The target is a Rap1a immunity protein domain-containing protein from an unclassified Acinetobacter, possibly just one domain of it: MKIKLLFSSSFLLAIYSTIAFASDVEDIKPILSNNIHQRTLDERCDGHASYVMKLLKNRYNGESIAEQIELADEWSDPVYRDEIKRILSGFIYTLPIEHLESEIKYQALHTYIAAYRNCITRYS

The starting design is a 70-residue minibinder: SLAALRRHVPFLARALRDFANDPNGPLGRRRRASGRSPSSSSSGDPAFRTVARLQRAETAEEIEAILRQP

This is the structural model for those sequences.
């Protein structure tokens, strides 16, 4: 899949939603990968939601949005880099800073659930 | 997707425990500031109570109602 090396945000969103590695051979790949996609989808979305929860943790640890955007540039997958940058700017850094442990835990719970549901909806 | 969310509640519980128990995370820092024990989160911790309610939910309406709780 050489074309996915030419990624932009808009291009990658379109390609990524079809790209469990696009080509004319993809008719065969979806058949073989449906079972794998369902198992890895749950696992992948757990990993994604846990990572988004880590972004929240990093914010509470004093990391600025600029620092986390720079760290996101270290991802080799440009589609995921752009997704993480959107999550940082549109979600994580728009949340109120809570001060009580119960409120922080509740915010972390909702962060995980929102990220998981978005992941499942986007890739199901 | 209700079935997917219900299957996922154990992973959610693990992720929340990992977040809460991280010694370098925000709650670990607050525990050190307050002394030696976990913070004053009681058995009625709203986040873990919400996880338990999600585990018991049987309809999508129940799940959505649980998630709207403050």
């Amino acid at each position: 899949m050489k074309i996915k090396l030419l990624f932009s945000s808009s291009f990658l969103l379109a390609i990524y939603s079809t790209i469990a590695f696009a080509s004319d051979v993809e008719d065969i790949k979806p058949i073989l990968s449906n079972n794998i996609h369902q198992r890895t989808l749950d696992e992948r979305c757990d990993g994604h939601a846990s990572y988004v929860m880590k972004l929240l943790k990093n914010r509470y640890n004093g990391e600025s949005i600029a620092e986390q955007i720079e760290l996101a540039d270290e991802w080799s997958d440009p589609v995921y880099r752009d997704e993480i940058k959107r999550i940082l700017s549109g979600f994580i850094y728009t949340l109120p800073i809570e001060h009580l442990e119960s409120e922080i835990k509740y915010q972390a719970l909702h962060t995980y659930i929102a990220a998981y549901r978005n992941c499942i909806t986007r890739y199901s | 997707s209700l079935a997917a969310l219900r299957r996922h509640v154990p992973f959610l519980a693990r992720a929340l425990r990992d977040f809460a128990n991280d010694p370098n995370g925000p709650l670990g820092r607050r525990r050190r500031a307050s002394g030696r024990s976990p913070s004053s989160s009681s058995s009625g911790d709203p986040a873990f109570r919400t996880v338990a309610r999600l585990q018991r939910a049987e309809t999508a309406e129940e799940i959505e109602a649980i998630l709207r709780q403050p």

The target site is mostly helical. It offers nonpolar and aromatic side chains, including M53, I104, A108, L109, Y112 and I113, alongside charged ones such as D42, D46, K57, E101 and K105. All structures and binding outcomes here are predictions, with no experiments behind them. Each round modifies the parent, the best design so far. Substituted residues belong to the binder, and the residues they touch belong to the target.

What does Q69M+P70V do at the binder's tail, where Q69 makes a backbone hydrogen bond to Y106 and P70 only grazes it?

Predicted affinity is much higher, and both substitutions enter the parent. M69 hardly meets the target, but V70 rests against Y106, L109, H110 and I113 and makes a backbone hydrogen bond to H110. These contacts suggest that valine matters more, though it is not tested alone.

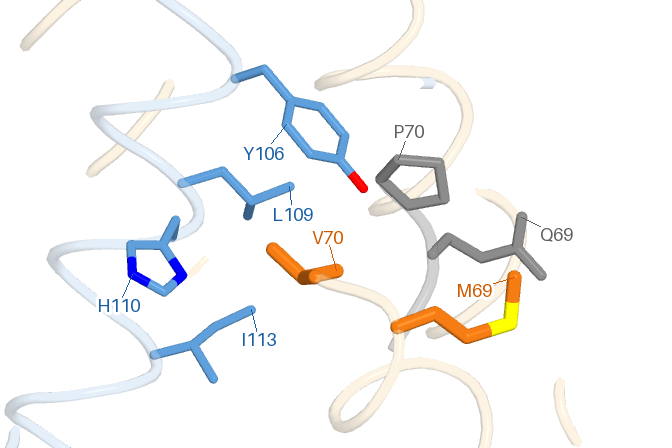
Q69M+P70V near target Y106, L109, H110 and I113, with old side chains gray, new ones orange and target residues blue. Each close-up shows one of several predicted models, with close polar atoms joined by dashes; the description keeps to bonds found in a majority of the models.

How does F48S fare in helix 3, where phenylalanine just brushes K105?

Computed binding goes up sharply, and S48 is kept. Serine hydrogen-bonds to K105, whose charged tip probably suits a small hydroxyl better than a bulky ring.

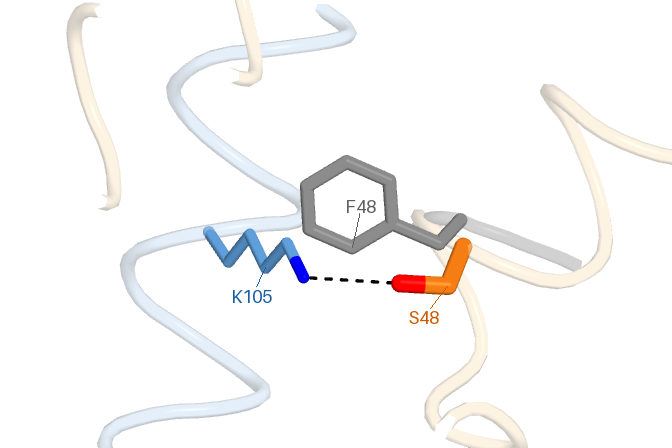
F48S beside target K105.

What follows from R7D+R30Y, when R7 forms a salt bridge with D42 and R30 leans on I104?

Predicted affinity is lower, so the parent stays. D7 finds no lasting partner, and Y30 lies against E101. Replacing a salt bridge with two like charges is a plausible cost, but tyrosine may contribute too.

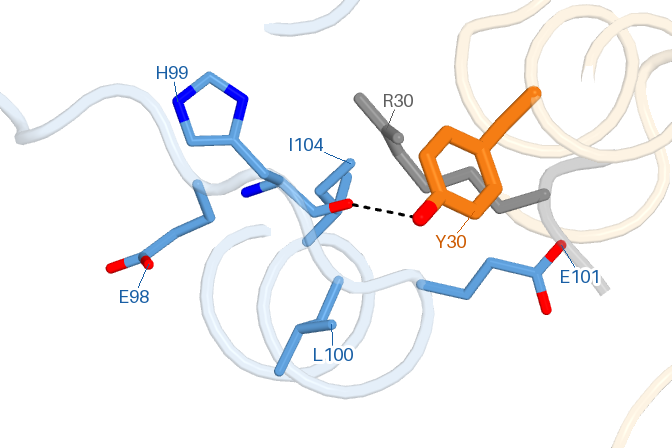
R30Y near target L100, E101 and I104.

What about F19D+D22E, where F19 in helix 1 nestles among M53, L56, K57, I104 and A108, and D22 pairs with K57?

The pair is computed to be strongly unfavorable, with no reliable binding arrangement. Glutamate keeps the charge at position 22, so the likelier problem is putting aspartate into a largely nonpolar pocket.

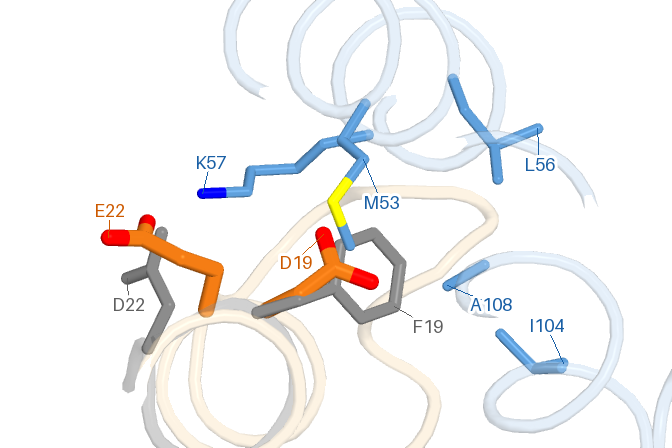
F19D+D22E with target M53, L56, K57, I104 and A108.

How does L5A+V70P compare, given that L5 has no stable contact and V70 touches Y106, L109, H110 and I113?

Computed binding goes down. A5 also lacks a steady partner, while P70 merely skims H110. Proline has a constrained backbone and no amide hydrogen, which may explain the lost packing and hydrogen bond.

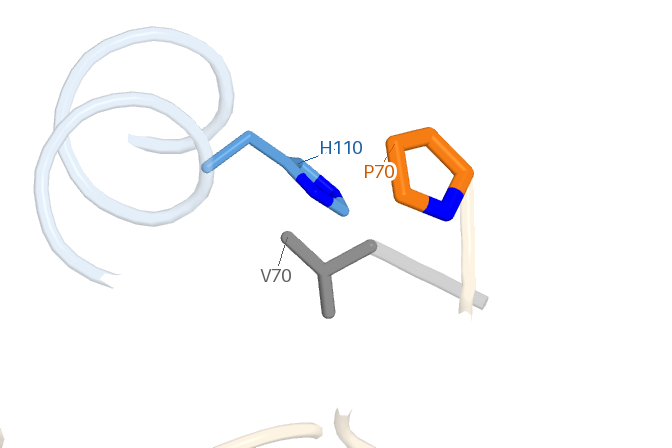
V70P beside target H110.

What happens with L12K+V70P, which combines that tail substitution with replacing a helix 1 leucine seated on L109, Y112 and I113?

Predicted affinity is far lower, and the binder cannot be placed with confidence. Burying lysine's charge in a hydrophobic patch probably adds to any cost of proline.

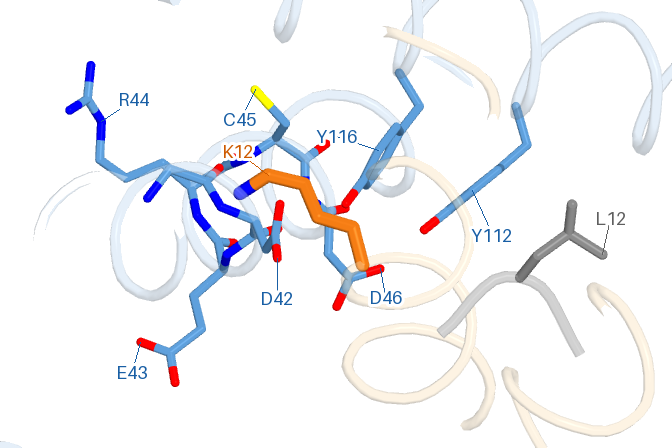
L12K near target D42, D46, Y112 and Y116.

What comes of A4Y+T50Y, where A4 touches Q38 and T50 touches L109?

The substitutions are expected to reduce affinity. Y4 reaches I120 and Y50 covers L109 and I113, but binder V70 loses L109 and binder R31 loses its salt bridge to E101. The larger ring at position 50 may compete with the tail for the same surface.

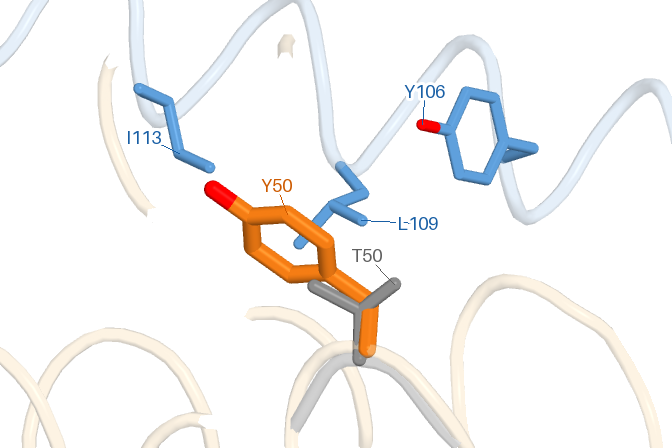
T50Y with target Y106, L109 and I113.

Does M69E matter, at a helix 4 position in glancing contact with Y106?

Computed binding is essentially unchanged, and the parent keeps M69. Glutamate is just as peripheral, which suggests a tolerant position, although binder R31 loses its bridge to E101.

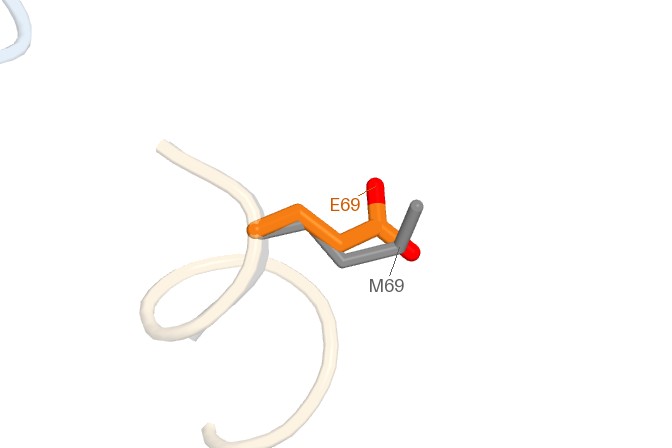
M69E, with no target residue near enough to draw.

What is the effect of L12T+F19S, replacing the side chains that cover the L109 and M53 patches, respectively?

Predicted affinity is much lower, and no dependable complex emerges. Small polar residues probably leave both patches poorly filled, though their separate costs are unknown.

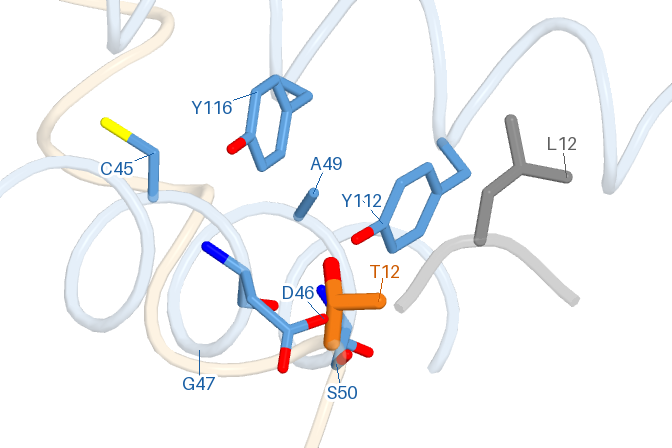
L12T near target D46, S50, Y112 and Y116.

How does L16F do in helix 1, where leucine fits against K105, A108 and L109?

It is computed to be highly unfavorable in this parent, leaving the binder's placement uncertain. The ring may be hard to accommodate among its present neighbors, but the contacts do not establish a cause.

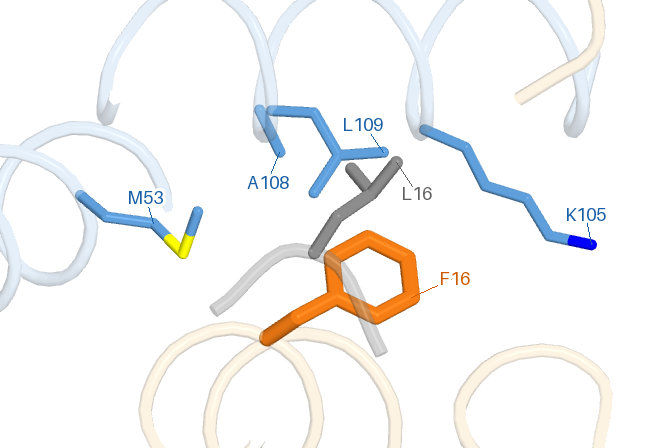
L16F with target M53, K105, A108 and L109.

What does F11Y+D45N bring, when F11 lies along D42, E43 and D46, and the loop residue D45 forms a salt bridge with K105?

Computed binding goes down steeply, with no trustworthy pose. Asparagine lacks the charge that pairs with K105, a likely cost, although the added hydroxyl at position 11 could also matter.

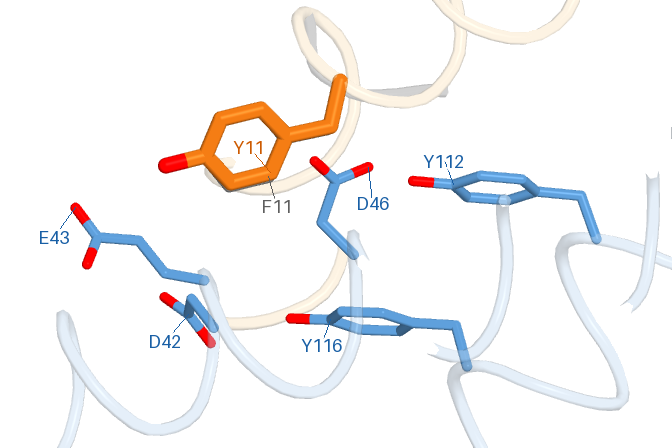
F11Y near target D42, E43, D46, Y112 and Y116.

And what of D45S alone, at that same partner of K105?

Predicted affinity is again far lower, and the binder has no convincing placement. This isolates position 45 and suggests that its negative charge helps anchor the loop to the target lysine.

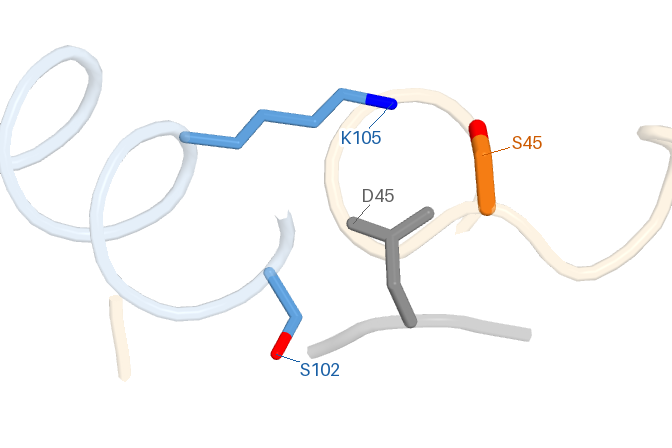
D45S beside target S102 and K105.

How does H8Y+L12F turn out, with H8 resting on Y112 and Y116, and L12 on L109, Y112 and I113?

It is expected to reduce affinity. Y8 touches D42, Y116 and I120, while F12 trades L109 for Y116. Some contacts appear elsewhere, but binder F19 loses L56 and binder V70 loses Y106, so the bigger rings may disturb how the binder sits.

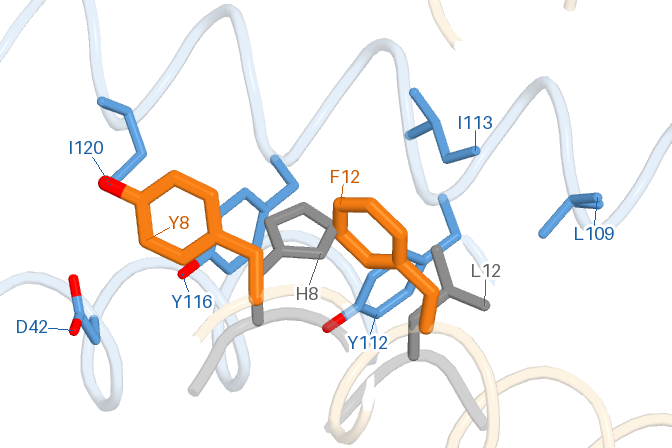
H8Y+L12F with target D42, L109, Y112, I113, Y116 and I120.

What results from N24D+D45K, where N24 makes a backbone hydrogen bond to N61 and D45 pairs with K105?

Computed binding goes down a long way, and no reliable complex is found. Lysine at position 45 would be expected to repel K105, although the role of D24 is unresolved.

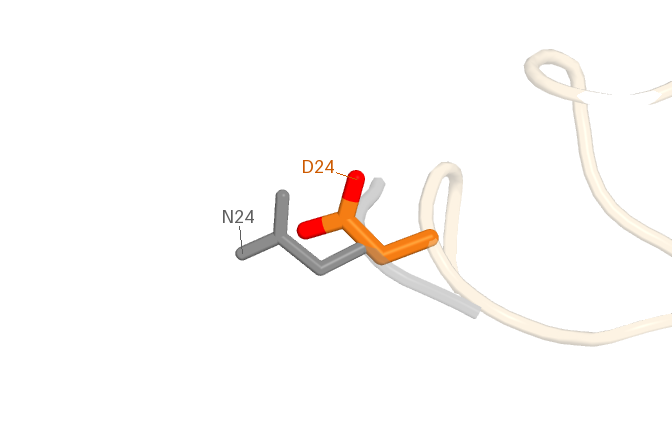
N24D, with no target residue close enough to show.

What does L16F+R30L do, given that L16 contacts K105, A108 and L109, and R30 in helix 2 contacts I104?

Predicted affinity is higher, and this becomes the parent. F16 lies on K105 and L109, and L30 on E101. Binder H8 and S41 gain hydrogen bonds to D46 and K105, respectively, while binder R14 loses its salt bridge to D46. Since L16F alone fares so poorly, L30 seems to let the binder settle in a way that accepts the ring. Whether F16 adds anything itself is unknown.

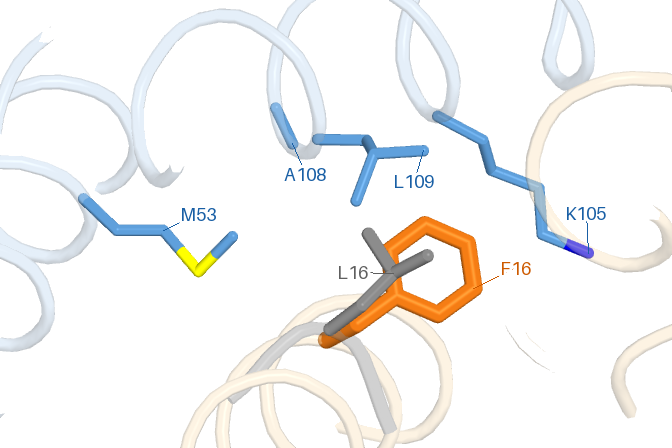
L16F among target M53, K105, A108 and L109.

Where does F16Y+D45F lead, when F16 touches K105 and L109, and D45 touches S102 and bridges to K105?

It is computed to be very unfavorable, and the pose shifts. Y16 adds M53 and A108, but F45 moves to target S23 and V25, and the new hydrogen bonds from binder H8 and S41 disappear. Losing the charge at position 45 is again a likely cause.

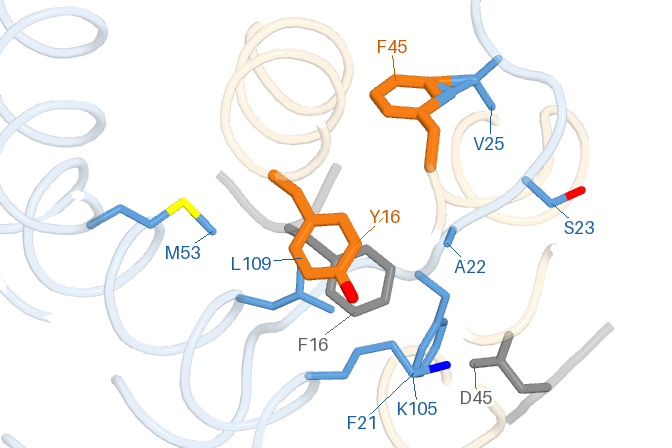
F16Y+D45F near target S23, V25, M53, K105 and L109.

How about H8V+V70S, where H8 hydrogen-bonds to D46 and meets Y112 and Y116, and V70 covers L109, H110 and I113?

Predicted affinity is lower. V8 retains only Y116, and S70 scarcely reaches Y106 and H110. Either the missing hydrogen bonds or the thinner packing could be responsible.

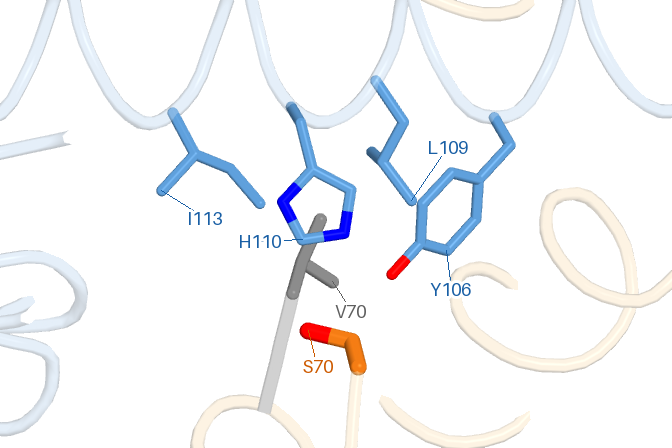
V70S with target Y106, L109, H110 and I113.

What changes with L30F+S42I, when L30 rests on E101 and S42 makes a backbone hydrogen bond to K105?

Computed binding goes down. Both contacts survive, but binder S41 loses its hydrogen bond to K105. Branched isoleucine may distort the loop, though an effect of F30 cannot be excluded.

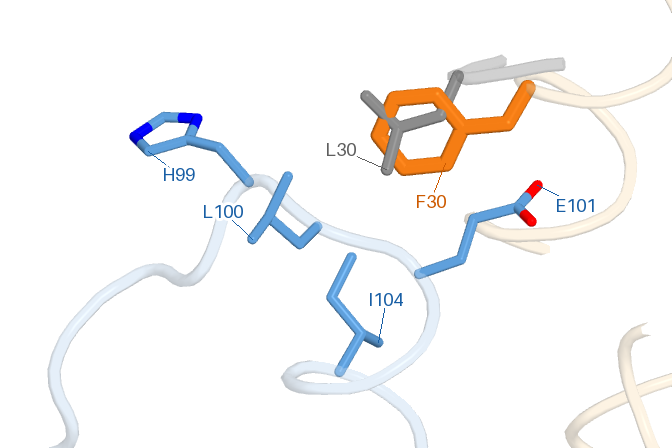
L30F near target H99, L100, E101 and I104.

What does S42D do at that same backbone contact with K105?

Predicted affinity is about level, so the parent keeps serine. The hydrogen bond persists, probably because it does not rely on the side chain, and binder M69 gains a backbone hydrogen bond to Y106 without clear benefit.

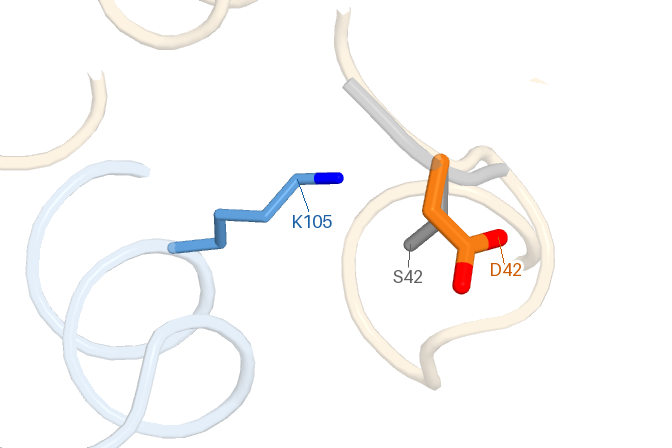
S42D beside target K105.

The best design carries L16F+R30L+F48S+Q69M+P70V, with a confidently modelled interface and much higher predicted affinity than the start: SLAALRRHVPFLARAFRDFANDPNGPLGRLRRASGRSPSSSSSGDPASRTVARLQRAETAEEIEAILRMV

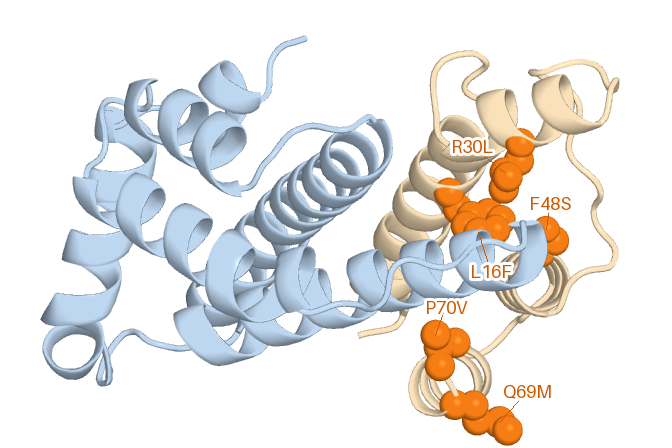
The final complex, with the target pale blue, the binder pale orange and side chains that differ from the start as orange spheres.

The predictions favor a hydrophobic face on binder helix 1, with leucine at 12 against target L109, Y112 and I113, and phenylalanine at 19 in the pocket around target M53. Histidine at 8 combines packing with a hydrogen bond to target D46, arginine at 7 complements target D42, and valine at 70 extends the nonpolar cover to target H110. Phenylalanine at 16 is favored only alongside leucine at 30.

Around target K105, the predictions favor polar partners, above all aspartate at binder position 45 and serine at 48. Binder positions 42 and 69 tolerate an acidic residue. The things to avoid appear to be losing the negative charge at 45, putting polar or charged residues at 12 or 19, placing proline or serine at 70, and adding aromatic bulk that displaces existing contacts.